Engineer: The target is an HTH hxlR-type domain-containing protein from Bacteroidota: MDSYIIDDKINKAWDDICKVLNKDQDELKRDILNHVGNKWSLFIIHALGVDGRMRFSALQQHIDGISQKMLTKCLRELERDGLISRSIYPEVPPRVEYELTHLGKGLLIQVTPLWFWIASNIKDFKEARSNYIK

The starting design is a 71-residue minibinder: SEEDRMEGAPPEVKEEIDKLLAFIIENPDKLAPENKEKFKELLRKAIAAVEKTGFNAAVLKYLKTLLRVAQ

The predicted pose of the binder on its target:
């Protein structure tokens, strides 16, 4: 009996907190999820996972087809959202390097089940596309 | 449909990947000290299964990236 009463109080407090924060947190959740849907952002995160700390030029070479403008935009957004960190070294010209934060590593790990689910169903997705136009 | 290499995963690869995925879903803090070594162990087992069967290079590369990230 006492465990049921405690669990109800905890669940209600949780629900109340979620109600208050939902609007602002929903927008942030969408911003973070947009990085999963943006192939350039995922490619950057994966490249930093493979090779660790990388310079801008190395990232551009690692990611086929990304423009300097798109790489700059994606890196800035990933840094803003705390998924990567930028380090500036005093050289002439200054050397700038990027690496995953703990949140960036966490995102890469957490997207794994979704990625494998998509890959396991790729044949069905291809069939759906083939049938769409007729 | 001939390009659906991932659908033909050998049973031992599927088993180890399913264990890994279950762990990821069930343990939100995989990099905490108490979970980190179990996460790495599951990754190594999945990598070994892929290497033994030659399932595919893309899956192997992805799993090795996760192991590096988990360090």
């Amino acid at each position: 009996m006492d465990s049921y009463i405690i669990d109800d109080k905890i669940n209600k407090a949780w629900d109340d907190i979620c109600k208050v924060l939902n609007k602002d947190q929903d927008e942030l959740k969408r911003d973070i999820l947009n990085h999963v849907g943006n192939k350039w952002s995922l490619f950057i995160i994966h490249a930093l996972g493979v090779d660790g700390r990388m310079r801008f030029s190395a990232l551009q070479q690692h990611i086929d087809g990304i423009s300097q403008k798109m790489l700059t935009k994606c890196l800035r957004e990933l840094e803003r959202d705390g998924l990567i960190s930028r380090s500036i070294y005093p050289e002439v010209p200054p050397r700038v390097e990027y690496e995953l934060t703990h949140l960036g590593k966490g995102l890469l790990i957490q997207v794994t089940p979704l990625w494998f689910w998509i890959a396991s169903n790729i044949k069905d997705f291809k069939e759906a596309r083939s049938n769409y136009i007729k | 449909s001939e390009e659906d290499r991932m659908e033909g995963a050998p049973p031992e690869v599927k088993e180890e990947i399913d264990k890994l995925l279950a762990f990821i879903i069930e343990n939100p803090d995989k990099l905490a000290p108490e979970n980190k070594e179990k996460f790495k162990e599951l990754l190594r087992k999945a990598i070994a299964a892929v290497e033994k069967t030659g399932f595919n290079a893309a899956v192997l590369k992805y799993l090795k990236t996760l192991l590096r990230v988990a360090q």

Where do they meet?

Analyst: The site is mostly helical. The binder's three helices cover a largely nonpolar stretch formed by target I109, T112, P113 and F116, and its third helix also reaches target G49 and V50. The binder's N-terminal loop lies along target A119, K123 and K126. All structures and outcomes here are computed predictions, untested by experiment.

Engineer: What does I24F do, in the binder's first helix?

Analyst: Its predicted effect is negative. The isoleucine rests against target I109, T112 and P113, whereas the phenylalanine candidate cannot be placed reliably, so its contacts are unknown. The ring may be too bulky for that space. The starting design stays.

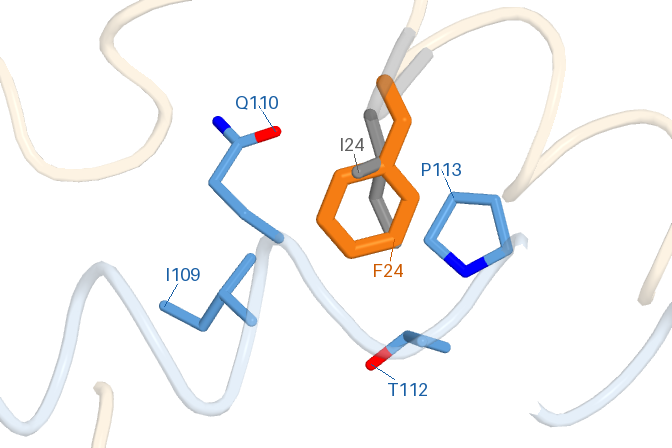
I24F laid onto the earlier design's pose near target I109, T112 and P113, with the old side chain gray, the new one orange and target residues blue. Dashes in these pictures mark polar contacts in a single prediction; only those that persist from model to model count as bonds in the text.

Engineer: And R5T, in the N-terminal loop?

Analyst: The predicted effect is positive. Arginine has no stable contact with the target, while threonine hydrogen-bonds to the backbone of target A119. Binder M6 also gains a backbone-to-backbone hydrogen bond with A119, which suggests that the short polar side chain helps settle the loop. This becomes the best design so far.

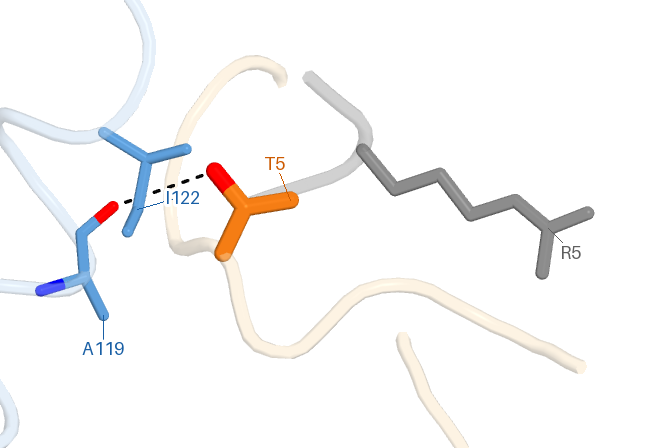
R5T beside target A119 and I122, with the old binder laid onto the new pose.

Engineer: With T5 in place, how does Y62H in the third helix fare?

Analyst: It is predicted to be neutral. Tyrosine hydrogen-bonds to target T112 and lies against T112, W115 and F116. Histidine retains the hydrogen bond and the W115 contact, so a smaller polar ring seems sufficient. Y62 is kept.

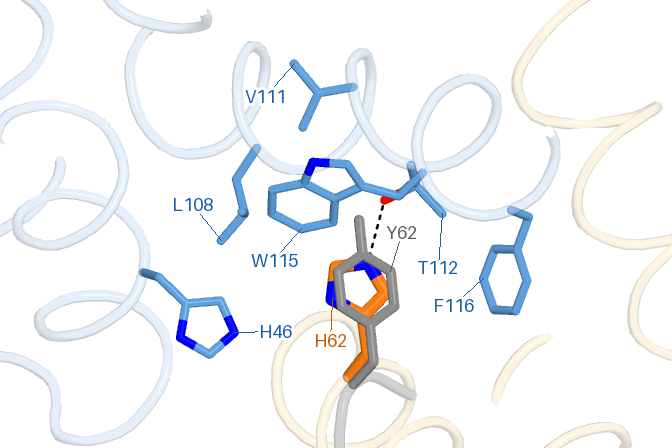
Y62H among target H46, T112, W115 and F116.

Engineer: What about its neighbour, with L63Y?

Analyst: That swap has a large negative predicted effect. Leucine touches target F116, and with tyrosine no dependable arrangement of the complex emerges. A bigger side chain with a polar tip may disturb the packing here, possibly within the binder itself. Leucine stays.

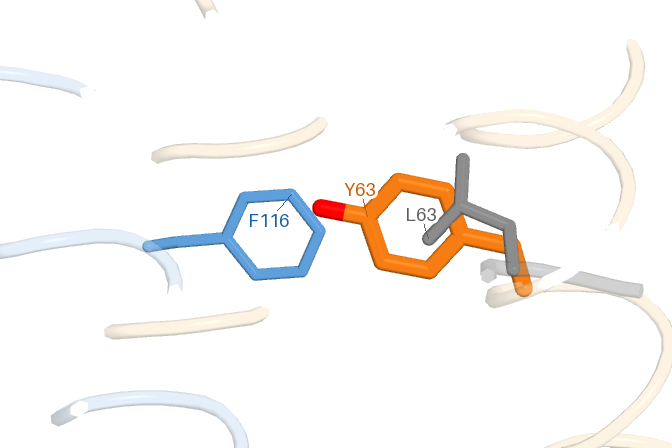
L63Y next to target F116.

Engineer: Back in the N-terminal loop, what comes of M6T?

Analyst: The prediction is negative, so the swap is dropped. Methionine spans target F116, A119 and S120, with its backbone bonded to that of A119. Threonine keeps only the F116 contact and adds a hydrogen bond to S120. Binder E7 also lets go of target K123, and binder L31 of target H102. The new bond apparently cannot make up for the losses.

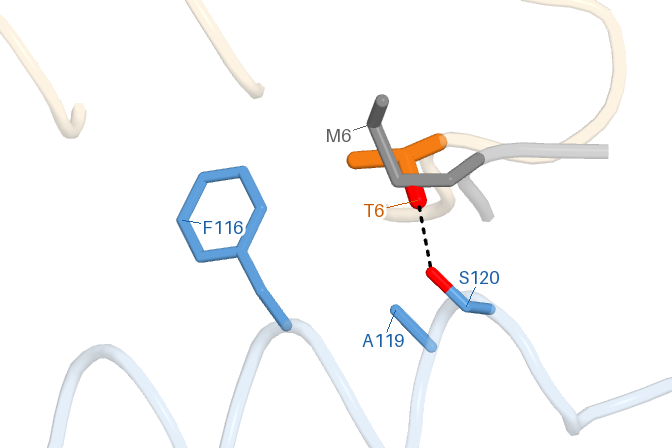
M6T with target F116, A119 and S120.

Engineer: And serine there, M6S?

Analyst: Its predicted effect is negative too. Serine touches target F116 and hydrogen-bonds to S120, without methionine's reach across A119. Binder T5 now leans on target A119 but loses its hydrogen bond there, binder E7 loses its bond to target K123, and binder L31 leaves target H102. A short residue seems to unsettle the surrounding loop, and M6 remains.

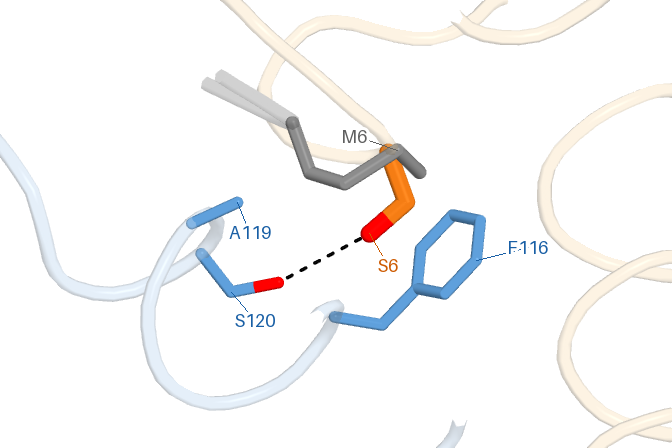
M6S beside target F116, A119 and S120.

Engineer: How does R68T compare, near the end of the third helix?

Analyst: There is essentially no predicted change. Arginine's hydrogen bond to the backbone of target V50 gives way to threonine nestling against the same valine. The trade looks even, and the best design so far keeps R68.

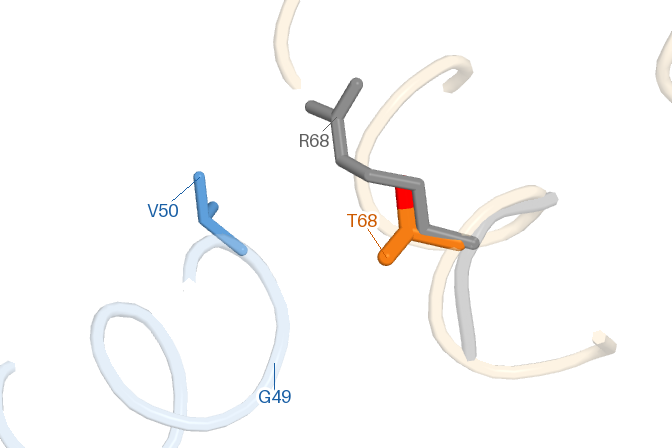
R68T near target G49 and V50.

Engineer: What does L63R do in that helix?

Analyst: The predicted effect is strongly negative. Leucine offers target F116 a nonpolar surface, while the arginine candidate has no trustworthy pose to inspect. Taken with tyrosine, this suggests that the position tolerates larger, more polar side chains poorly. L63 is retained.

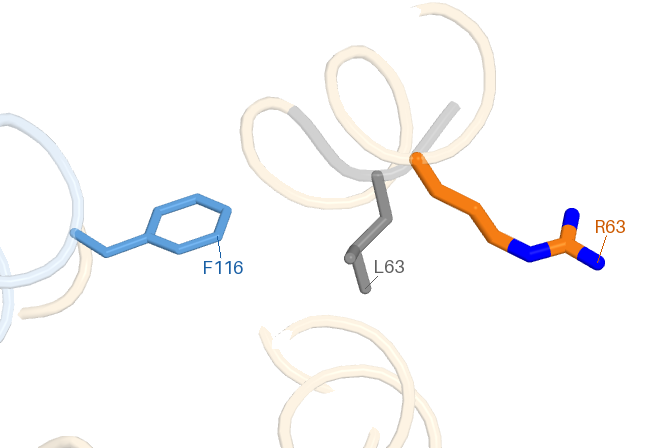
L63R alongside target F116.

Engineer: What about M6L in the loop?

Analyst: It comes out negative in the prediction and is set aside. Leucine reproduces methionine's contacts with target F116, A119 and S120, including the backbone hydrogen bond. The only loss is between binder V59 and target F116, so the contacts explain little. Perhaps a branched side chain fits less comfortably than flexible methionine.

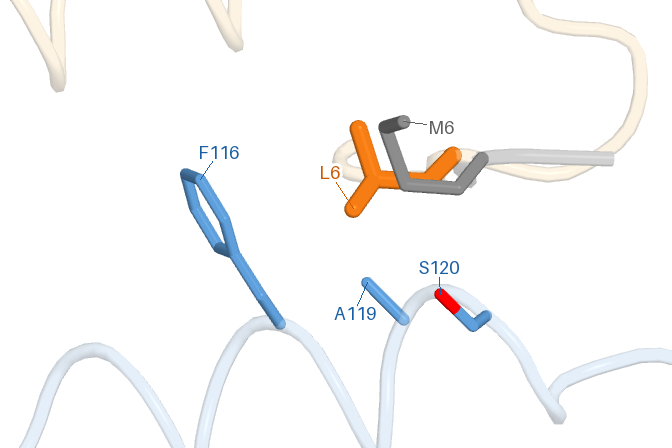
M6L against target F116, A119 and S120.

Engineer: And D4F, in the same loop?

Analyst: Here the predicted effect is large and positive. Aspartate only grazes target A119 and I122, whereas phenylalanine settles against W115, F116 and A119. An aromatic ring probably suits that hydrophobic patch much better than a carboxylate, which is costly to take out of water. Although binder L31 loses contact with target H102, this candidate, carrying F4 and T5, is now the best design so far.

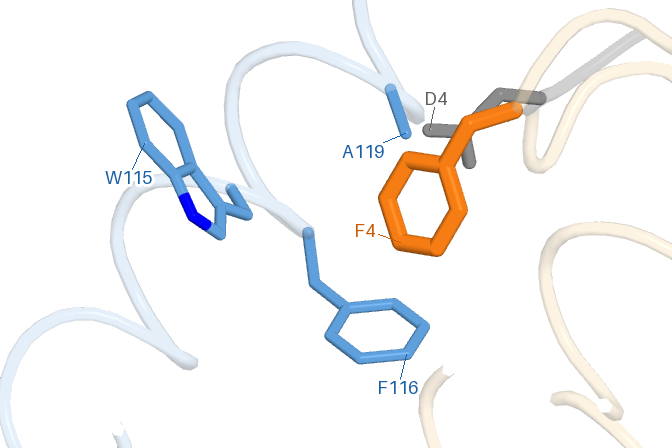
D4F with target W115, F116 and A119.

Engineer: From there, what does K30S do, in the loop after the first helix?

Analyst: The swap has a positive predicted effect. Lysine lies on target I109 and hydrogen-bonds to Q110, while serine hardly reaches I109. Binder L31 gains contact with target K105, and binder V69 loses target I109. These contacts do not readily explain the gain, though the loop may sit more comfortably. S30 joins F4 and T5 in the best design so far.

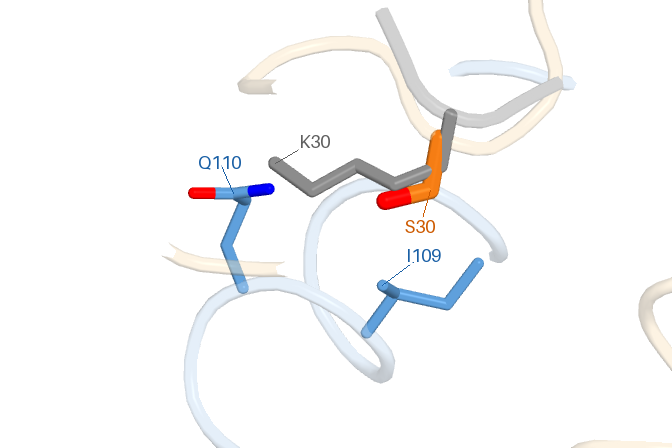
K30S near target I109 and Q110.

Engineer: What if that position then changes again, with S30T?

Analyst: The prediction is about level. Threonine restores the fuller contact with target I109 and the hydrogen bond to Q110 that serine lacks, while binder L31 parts from target K105. Since threonine matches serine while making lysine's contacts, the earlier gain may come from shedding lysine's length or charge. S30 stays.

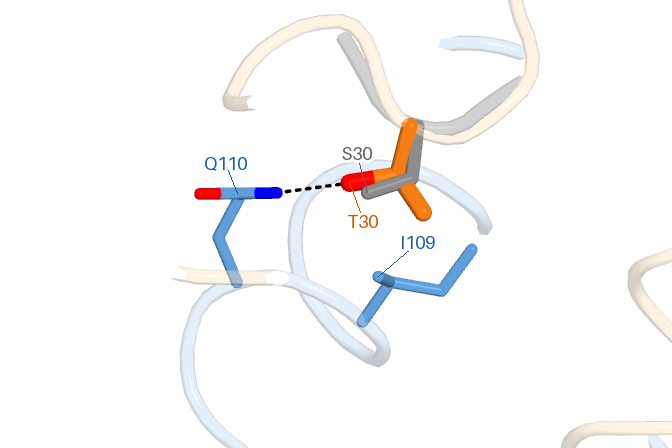
S30T beside target I109 and Q110.

Engineer: And L31Q, one position along?

Analyst: Its predicted effect is neutral. Leucine meets target H102, K105 and I109, while glutamine meets only I109, and binder L66 loses touch with target L108. Those lost contacts seem to contribute little. The design keeps L31.

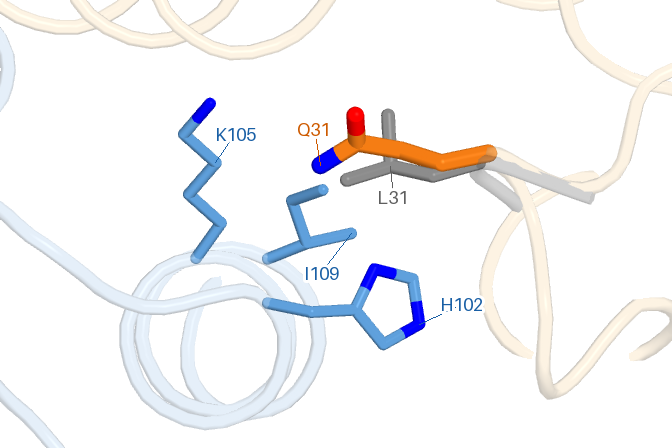
L31Q among target H102, K105 and I109.

Engineer: How does M6K fare in the N-terminal loop?

Analyst: The predicted effect is negative. Lysine still touches target F116 but gives up methionine's contacts with A119 and S120, backbone bond included. Binder F4 loses target A119, and binder Y62 loses target F116. New contacts from binder E7 to target S120 and from binder I24 to target Q110 do not compensate. A charged tip likely suits this mostly nonpolar spot poorly, so methionine is kept.

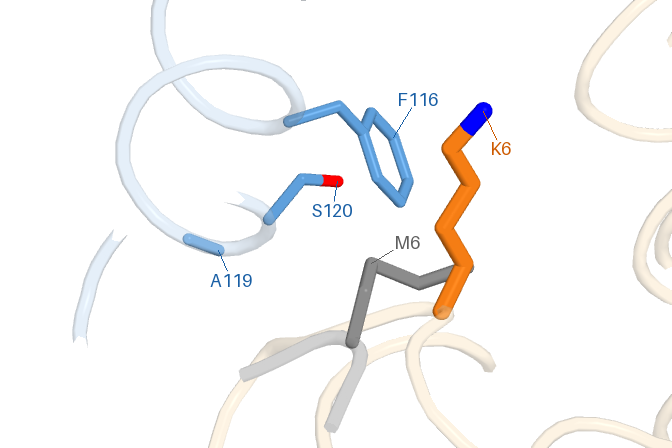
M6K near target F116, A119 and S120.

Engineer: What about R68N in the third helix?

Analyst: It makes little predicted difference. In the best design so far, arginine both touches target V50 and hydrogen-bonds to its backbone. Asparagine preserves just the bond. As with threonine, neither length nor positive charge appears necessary, but R68 stays.

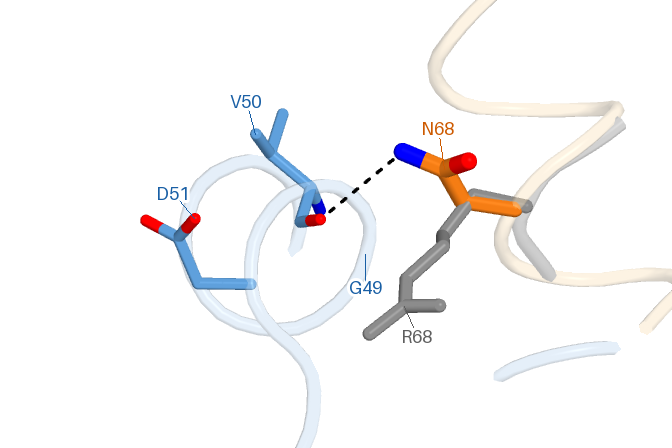
R68N with target G49, V50 and D51.

Engineer: And I25L in the first helix?

Analyst: That swap is neutral in the prediction. Isoleucine and leucine both rest on target P113, whose nonpolar ring seems to accept either shape. I25 is carried on.

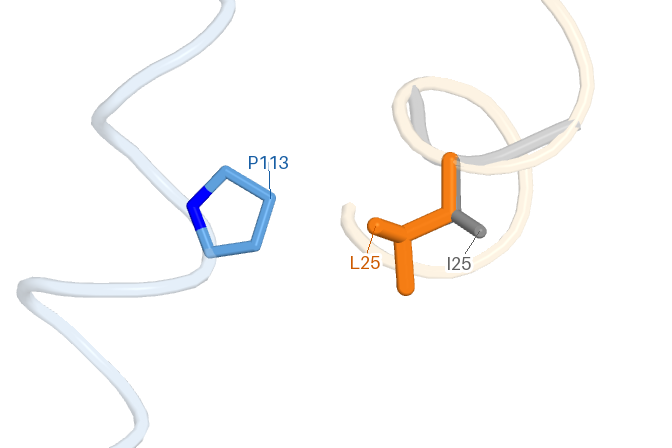
I25L next to target P113.

Engineer: What happens with L66S, in the third helix?

Analyst: A negative effect is predicted. Leucine covers target L108, I109 and T112, while serine merely brushes I109. The small polar side chain probably leaves a hydrophobic part of the interface unfilled, and the swap is not kept.

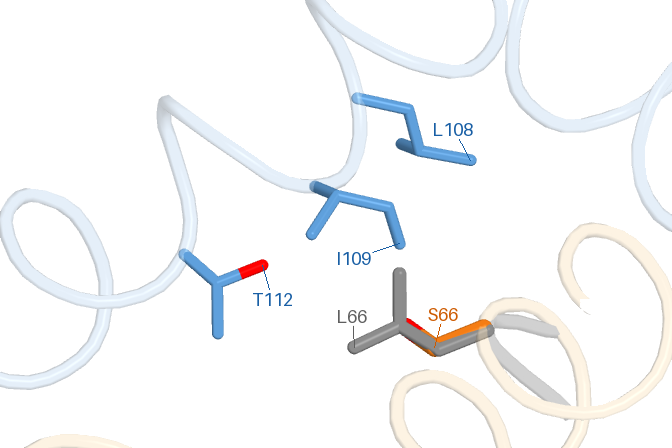
L66S among target L108, I109 and T112.

Engineer: What does M6H do in the N-terminal loop?

Analyst: Its predicted effect is strongly negative. Of methionine's partners, histidine retains only target F116, losing A119, S120 and the backbone bond. The salt bridge from binder E3 to target K126 also disappears, though binder I24 picks up target Q110. A rigid polar ring may displace the loop. M6 stays.

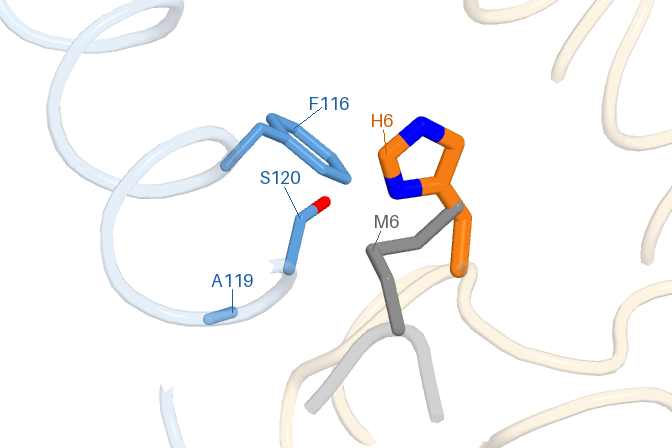
M6H alongside target F116, A119 and S120.

Engineer: And V69T, toward the binder's C-terminus?

Analyst: The predicted effect is negligible. Valine touches target G49 and K105. Threonine keeps K105 and hydrogen-bonds to the G49 backbone through both its side chain and its own backbone. Binder L63 gains contact with target F116, while binder T65 loses target G49. The new bonds may only repay the cost of removing water from polar groups. V69 remains.

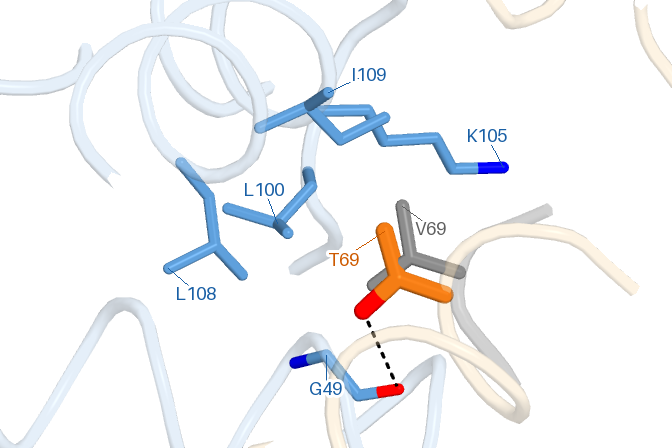
V69T near target G49, L100, K105, L108 and I109.

Engineer: Which candidate is best overall?

Analyst: The one carrying D4F, R5T and K30S. Their combined predicted effect relative to the start is large and positive, and the interface is modelled with confidence. Its sequence is: SEEFTMEGAPPEVKEEIDKLLAFIIENPDSLAPENKEKFKELLRKAIAAVEKTGFNAAVLKYLKTLLRVAQ

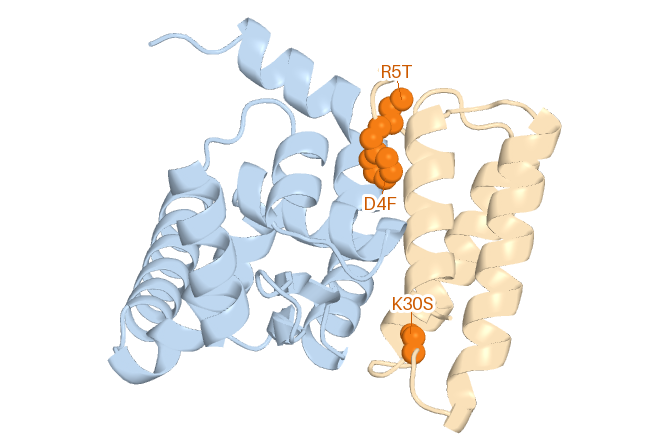
The whole final complex, with the target pale blue, the binder pale orange and the side chains from D4F, R5T and K30S as orange spheres.

Engineer: So what does this target want from a binder?

Analyst: The predictions favor nonpolar cover along the target helix from I109 to A119. Binder I17, L21, I24, I25, F39, V59, Y62 and L66 supply much of it, although I17, L21, F39 and V59 are never varied. In the binder's N-terminal loop, they favor an aromatic ring at position 4 against target W115 and F116, threonine at 5 bonding to the target A119 backbone, and methionine at 6, which outperforms even leucine. Binder E3 and E7 add polar links to target K126 and K123, and a small uncharged residue is preferred at binder position 30.

The modelled binder tolerates leucine at 25, glutamine at 31, histidine at 62, threonine or asparagine at 68 and threonine at 69, with no clear gain from any of them. The predictions argue against phenylalanine at 24, a small polar residue at 66, large polar or charged residues at 63, and short, branched, charged or ring-shaped replacements for methionine at 6.